Mutating a nanobody against a DUF1905 domain protein

The target was a small DUF1905 domain-containing protein from Burkholderiaceae. The site spanned its C-terminal helix and tail, the adjacent strands and a nearby loop. All structures and binding outcomes here are predictions drawn from modelled interfaces, and none was measured.

Target sequence: MKRIYTYKGFEIAVELEPVWEASGNITLLPPRGFIAVVHIRTAGATRLMIAPIRLTADNQQPFATEAAALMAGFSAGQRVVDDTLVQ

Starting nanobody, numbered sequentially along the chain: QVQLQESGGGLVQAGGSLRLSCAASGRTFSIRRMGWYRQAPGKERELVATIFRSGITNYADSVRGRFTIARDNAKNTVYLQMNSLNPEDTAVYYCNAKSFNRASRTFYDYWGQGTQVTVSS

Predicted complex (target, then binder):
């Protein structure tokens, strides 16, 4: 899953990476959680401004749900953009 | 315009811990992200961990759960706590700072000299 947002002249793309259990038949089990992969670039540019950010929940654990990962990814992207633009 | 001074490297046995430090000086207000990369013999330099001025962190999968990056805003210093070290963590560790150029809307990279971390079995 991937969602793209425009914020203050930047594009923030949040792509979810499922994390699977280490053992067993993965096709019979839901993912253990999700990592939010955040890509930030100047709007209209093809090159990323920085390397992708791989976000996790507390204690470096995957997010429990897709919704939580997307929300955290967009929030983090906004904070990075705001901090980059501060005087 | 930004100088980075690293410390804390050395020799440690497998299962042990080390704490790396990197102090930034010069035009530090422009720094938006600091972090650590490492390069083992015969391999390409790889990202280990980064931390944005906002506190957002990013880790390589190989160190997630074992390493922790933190910053001291008052000292413009970033720390890498490395726990549960194994011989595969042996590398030169480089401090990196990304400075934002507002006119070009691009980042400049500054690098430290590197500090050797050696993990014996």
């Amino acid at each position: 899953m991937k969602r793209i947002y425009t914020y203050k002249g930047f594009e923030i793309a949040v792509e979810l990476e499922p994390v699977w259990e280490a053992s067993g038949n993965i096709t019979l089990l839901p993912p253990r959680g999700f990592i939010a992969v955040v890509h930030i670039r100047t709007a209209g540019a093809t090159r990323l401004m920085i390397a992708p950010i791989r976000l996790t929940a507390d204690n470096q654990q995957p997010f429990a749900t897709e919704a939580a990962a997307l929300m955290a990814g967009f929030s983090a992207g906004q904070r990075v953009v705001d901090d980059t633009l501060v005087q | 315009q930004v100088q980075l001074q690293e410390s804390g490297g050395g020799l440690v046995q497998a299962g042990g811990s080390l704490r790396l430090s990197c102090a930034a000086s010069g035009r530090t207000f422009s720094i938006r992200r600091m972090g650590w990369y490492r390069q083992a013999p015969g391999k390409e330099r790889e990202l280990v961990a980064t931390i944005f001025r906002s506190g957002i962190t990013n880790y390589a999968d190989s160190v997630r759960g074992r390493f922790t990056i933190a910053r001291d805003n008052a000292k413009n210093t970033v720390y890498l706590q490395m726990n549960s070290l194994n011989p595969e963590d042996t590398a030169v560790y480089y401090c990196n700072a990304k400075s934002f150029n507002r006119a070009s809307r691009t980042f400049y990279d500054y690098w430290g000299q590197g500090t050797q971390v050696t993990v014996s079995s």

At the start, the nanobody's CDR1 lay by the helix end around target Asp83 and Thr84. CDR2 covered target Ile50, Ile53 and the helix face, CDR3 reached Phe10, Met49 and Leu85, and the framework met Arg54 and Gln60.

With Arg105Met and Tyr108Ile in place, both in CDR3, the binder was predicted to outbind the starting design. Met105 lay against target Phe10, as the arginine had, while position 108 had no persistent contact before or after. An uncharged methionine may suit that aromatic neighbour, but the mutations were not tested separately. Both were carried forward.

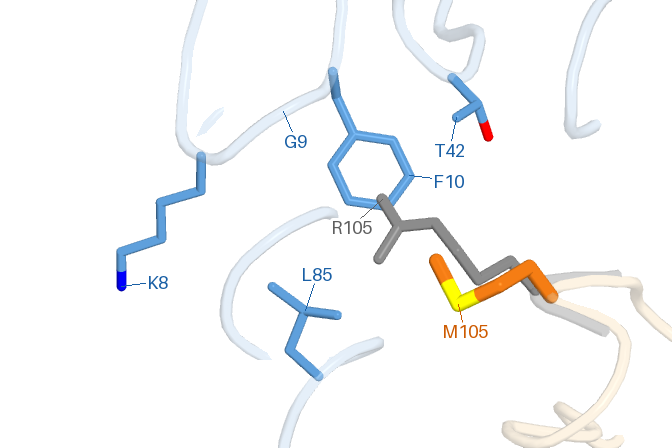
Arg105Met near target Phe10 and Leu85, with the old side chain in gray, the new one in orange and target residues in blue. The close-ups each come from a single predicted structure, whose polar contacts are dashed; only those that persist from model to model count as bonds in the text.

The mutant containing Phe100Thr, in CDR3, bound far more loosely in the model than the best design so far. The phenylalanine had rested on target Thr84, which threonine only grazed. Binder Arg32 also lost its hydrogen bonds to the backbone of Asp83 and Thr84, suggesting that the ring helped seat the helix end against CDR1.

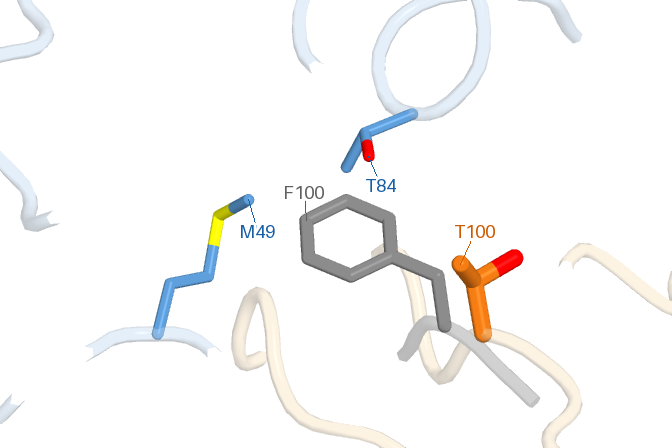
Phe100Thr beside target Met49 and Thr84.

For predicted binding, the combination of Phe52Gly and Tyr59Gly in CDR2 with Arg102Gln in CDR3 was roughly inconsequential, and it was not kept. Position 52 gave up target Ile50, Ile53 and Val80, position 59 left Gln60, and Gln102 lost the arginine's hydrogen bond to the Leu85 backbone. Binder Arg32 and Asn58 lost hydrogen bonds too. New contacts from binder Arg33 to Ile50, Ile56 to Ile53 and Arg53 to Asp83 may have compensated, though they hardly explain so mild a result.

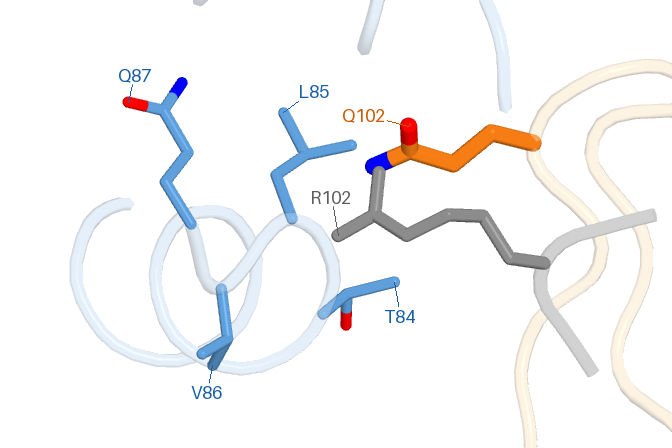
Arg102Gln beside target residues Thr84 to Gln87.

Tyr59Trp alone made for a worse predicted binder than the best design so far. The tyrosine had lain against target Gln60, which the larger indole scarcely reached. In the framework, Phe67 lost its backbone hydrogen bond to Gln60 and Arg64 left Thr56. A new bond from binder Asn58 to the target Pro52 backbone apparently did not make up for this.

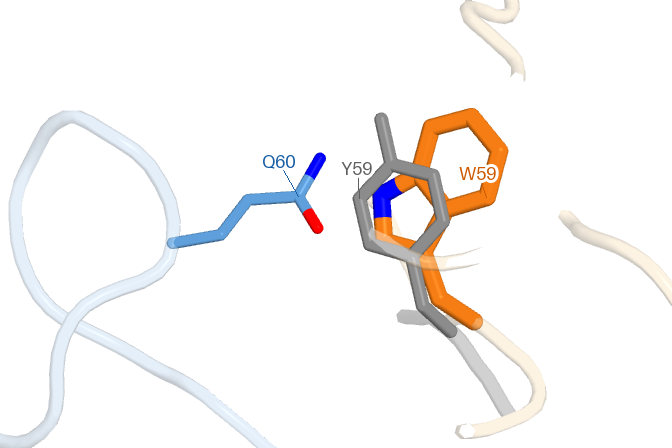
Tyr59Trp beside target Gln60.

Computationally, the mutant carrying Phe107Asn in CDR3 compared very unfavorably with the best design so far. The phenylalanine had covered target Met49 and Ile50, and with asparagine the binder could not be placed reliably. A small polar amide is presumably a poor partner for that greasy patch.

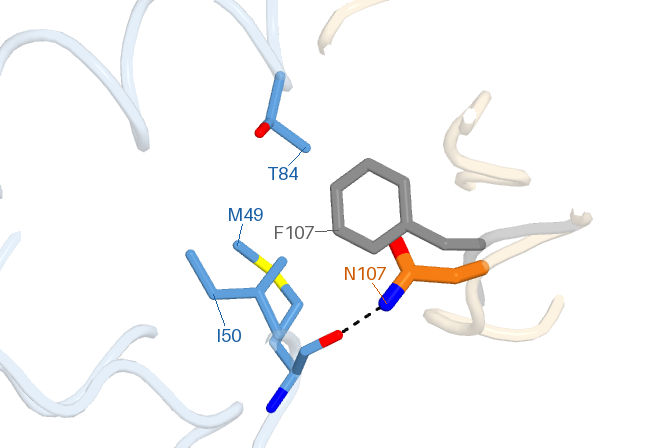
Phe107Asn with target Met49, Ile50 and Thr84.

Predicted affinity after Phe52Trp stood above that of the best design so far. The tryptophan kept the phenylalanine's contacts with target Ile50, Ile53 and Val80, and binder Phe107 now reached Thr84 as well. The broader ring probably filled the hydrophobic space between strand and helix more completely. This mutation was carried forward.

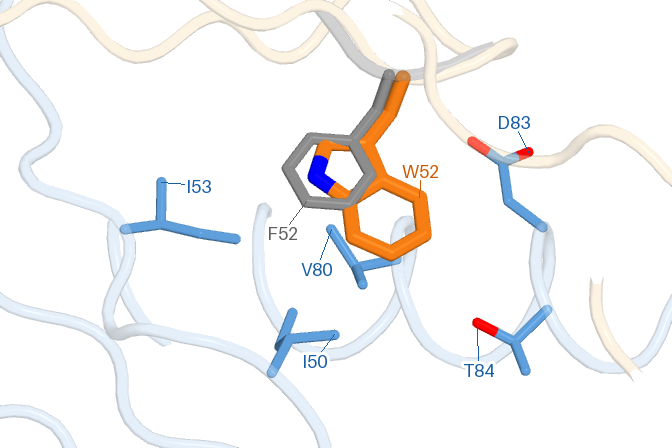
Phe52Trp among target Ile50, Ile53, Val80, Asp83 and Thr84.

With Phe29Ser in CDR1, the modelled binder appeared to match the best design so far. The ring had touched the target's terminal Gln87, whereas serine made no lasting contact, and binder Arg32 picked up Val86. The contact with the chain end seemed to be worth little.

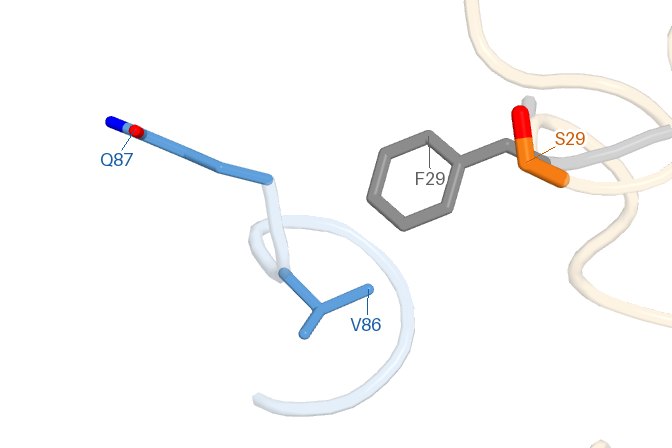
Phe29Ser near target Val86 and Gln87.

The sequence containing Phe29Met was likewise predicted to bind about as tightly as the best design so far. Methionine also let go of target Gln87, with no gain elsewhere. Since a small polar residue and a long hydrophobic one served equally, position 29 looked peripheral, and the phenylalanine stayed.

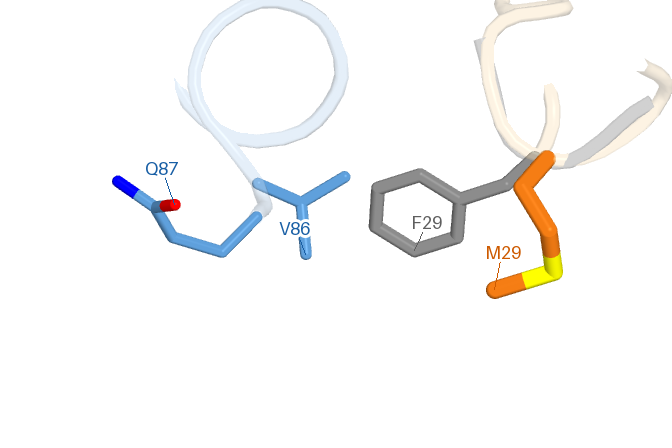
Phe29Met near target Val86 and Gln87.

Tyr59Lys was harmful to predicted binding relative to the best design so far. Lysine did not hold target Gln60, and, as with tryptophan, the framework contacts from Phe67 to Gln60 and Arg64 to Thr56 disappeared. Gains at binder Ile56 and Asn58 did not offset this. The earlier glycine mutant, with its other changes, had kept those framework contacts, so disturbing them may have mattered more than losing the tyrosine ring.

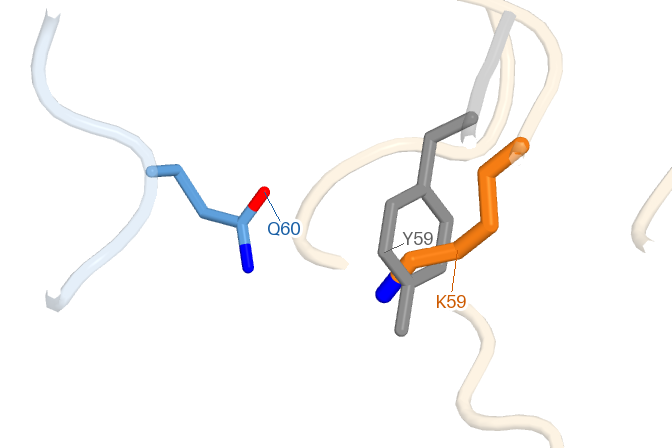
Tyr59Lys near target Gln60.

Together, Arg32Asn, Asn58Glu and Arg102Tyr, one in each CDR, made for a much worse predicted binder than the best design so far. Arg32 had hydrogen-bonded to the target backbone at Asp83, Thr84 and Val86, Asn58 at Arg54, and Arg102 at Leu85. The mutant gave no trustworthy binding arrangement, so the blame could not be divided.

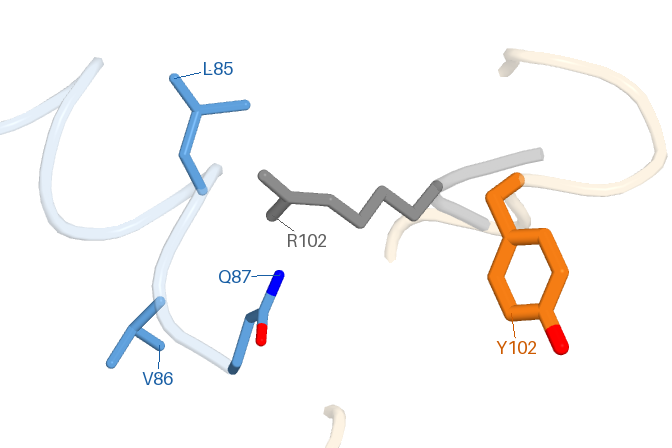
Arg102Tyr near target Leu85, Val86 and Gln87, with the mutant laid onto the earlier design's pose.

In the calculations, Arg32Thr on its own compared very poorly with the best design so far. Threonine still touched target Thr84 but made none of the arginine's backbone hydrogen bonds, and a new bond from binder Arg53 to the Asp83 backbone did not rescue it. The end of a helix exposes carbonyl oxygens, which a long, positively charged hydrogen-bond donor is well suited to cap. Threonine was probably too short for that job.

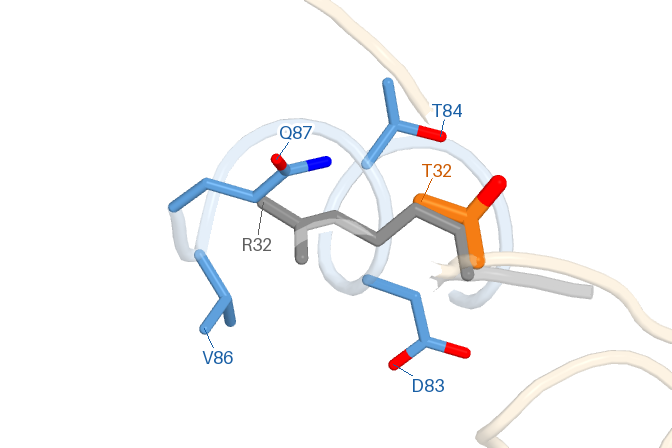
Arg32Thr beside target Asp83, Thr84, Val86 and Gln87.

Computed affinity after Arg32Tyr fell far below that of the best design so far. The ring leaned on target Asp83 and Thr84, but the backbone hydrogen bonds were again missing. Other contacts shifted, with binder Met105 leaving Phe10 and Arg53 gaining Val86. Size alone evidently could not replace the guanidinium group.

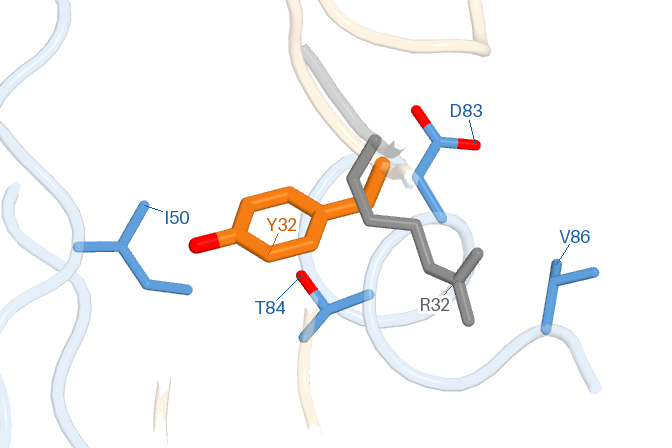
Arg32Tyr with target Ile50, Asp83, Thr84 and Val86.

With Ser54Met in CDR2 and Phe100Glu and Phe107Val in CDR3, the binder was predicted to underperform the best design so far by a wide margin. Met54 touched target Arg79 and Asp83 but lacked the serine's hydrogen bonds to Asp83. Glu100 only brushed Thr84, and Val107 lost Met49, Ile50 and Thr84. Binder Arg32 and Arg53 gained salt bridges to Asp83, yet these did not compensate. No single mutation could be blamed, although the result agreed with the earlier losses of either CDR3 ring.

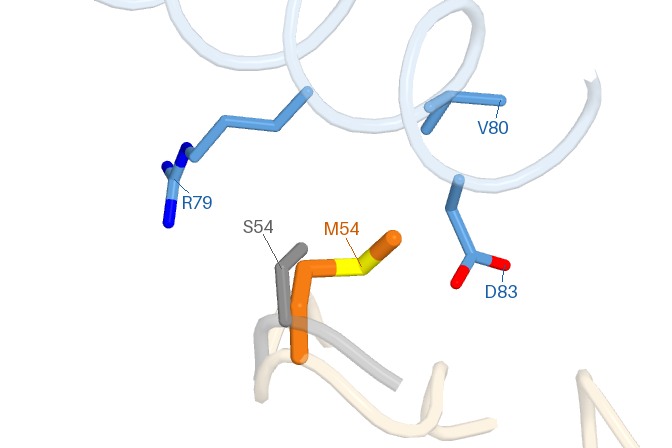
Ser54Met beside target Arg79, Val80 and Asp83.

The mutant containing Arg32Trp, Ile56Trp and Met105Val bound more loosely in the model than the best design so far. It also sat differently. Trp32 left the helix end for target Leu55, Phe63, Ala72, Ser75 and Ala76, hydrogen-bonding to the Ala72 backbone. Position 56 moved from Ala76, Arg79 and Val80 to Ala68 and Met71, and position 105 from Phe10 to Ile50. With the whole binder displaced, these contacts said little about each mutation at the original site.

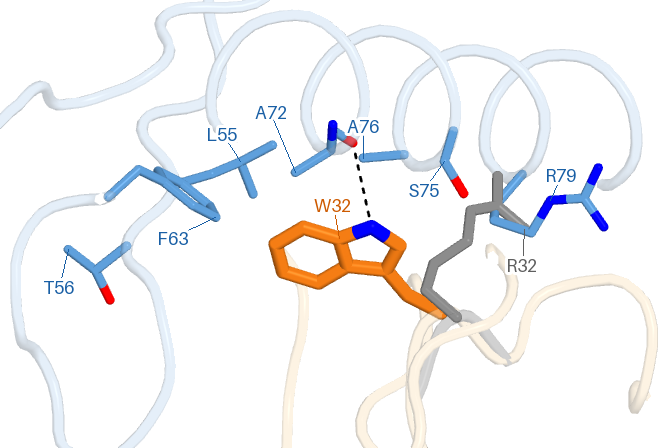
Arg32Trp near target Leu55, Phe63, Ala72, Ser75 and Ala76, with the old binder laid onto the new pose.

For predicted binding, Ile56Val in CDR2 with Ser99Thr and Thr106Lys in CDR3 was beneficial compared with the best design so far. Valine kept target Ala76, Arg79 and Val80 and added Ile53, while positions 99 and 106 stayed without stable contacts. Binder Arg32 and Arg53 gained Val86 and Trp52 gained Asp83, though Phe107 left Met49. The smaller valine may have let CDR2 settle closer, but its effect was not isolated. All three mutations were carried forward.

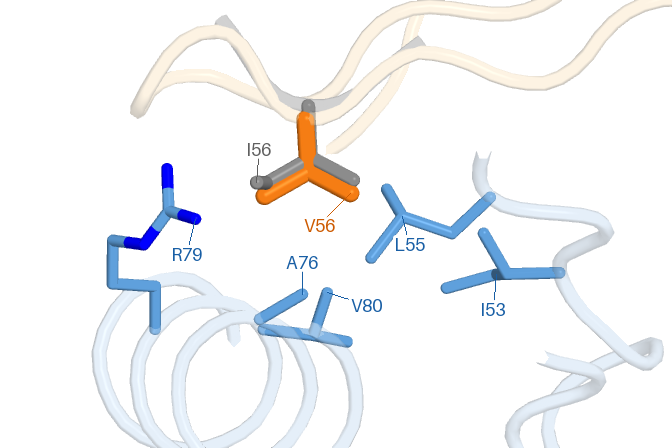
Ile56Val among target Ile53, Leu55, Ala76, Arg79 and Val80.

Arg33Tyr in CDR1 with Ser54Pro made for a far worse modelled binder than the best design so far. Position 33 was marginal either way, skimming target Ala51 before and Ile50 after. Ser54 had touched Arg79 and hydrogen-bonded to Asp83 through both backbone and side chain, whereas proline, with neither an amide hydrogen nor a hydroxyl, made no regular contact. Binder Arg53 also lost its backbone bond to Asp83 and approached the like-charged Arg79. Proline was the likelier culprit, but it was not tested alone.

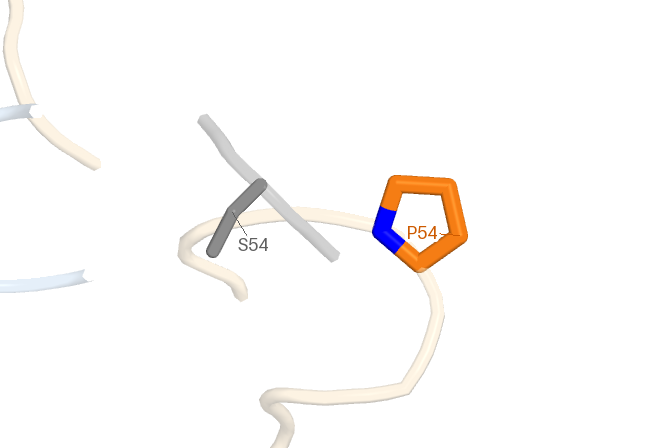
Ser54Pro, with the old binder laid onto the new pose and no target residue close enough to be drawn.

Computationally, the binder carrying Arg32Leu fared far worse than the best design so far. Leucine touched target Asp83, Thr84 and Gln87 but could not donate the arginine's hydrogen bonds, and binder Trp52 and Arg53 both lost hold of Asp83. As with threonine and tyrosine, mere contact seemed no substitute for capping the helix.

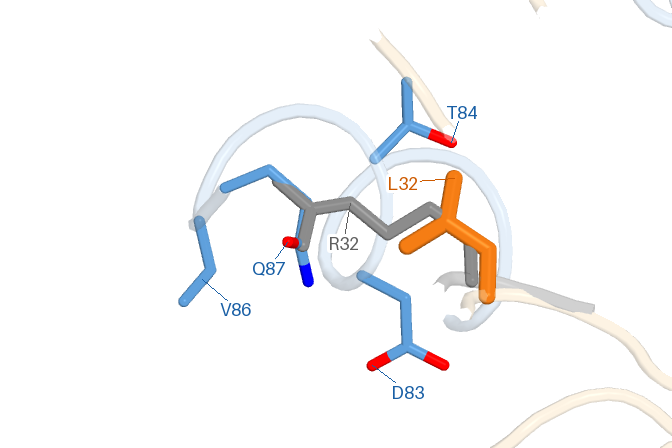
Arg32Leu beside target Asp83, Thr84, Val86 and Gln87.

The best design overall carried Phe52Trp, Ile56Val, Ser99Thr, Arg105Met, Thr106Lys and Tyr108Ile. It was predicted to bind far better than the starting nanobody, with a confidently modelled interface.

Final sequence: QVQLQESGGGLVQAGGSLRLSCAASGRTFSIRRMGWYRQAPGKERELVATIWRSGVTNYADSVRGRFTIARDNAKNTVYLQMNSLNPEDTAVYYCNAKTFNRASMKFIDYWGQGTQVTVSS

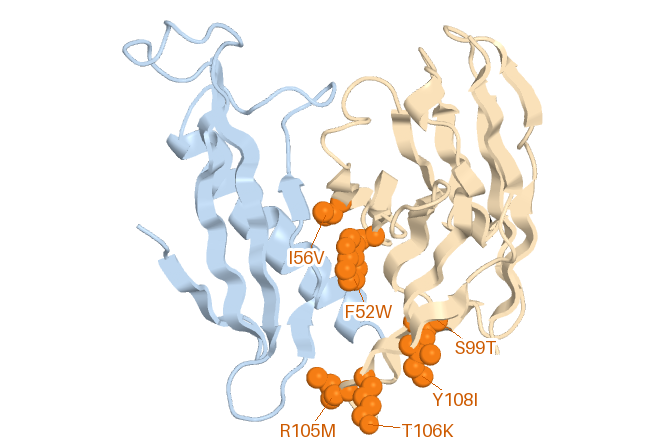
The whole final complex, with the target in pale blue, the binder in pale orange and side chains that differ from the start as orange spheres.

For this target, the predictions favor a binder that caps the helix end and covers the hydrophobic surface beside it. The cap calls for arginine at binder position 32, bonding to the backbone of target Asp83, Thr84 and Val86. It is supported by Ser54 at Asp83 and Arg102 at Leu85, though neither was changed alone. The cover calls for aromatic rings at 100 and 107, over target Leu48, Ile50 and Thr84. Tryptophan is preferred to phenylalanine at 52, against Ile50 and Val80, and a compact aliphatic residue appears to suit 56. Tyr59 is best retained, along with the framework contacts at target Thr56 and Gln60, while position 29 seems tolerant. The predictions argue against replacing Arg32, putting small or polar residues at 100 or 107, or placing tryptophan or lysine at 59, and, less certainly, against removing the hydrogen-bond donors at 54.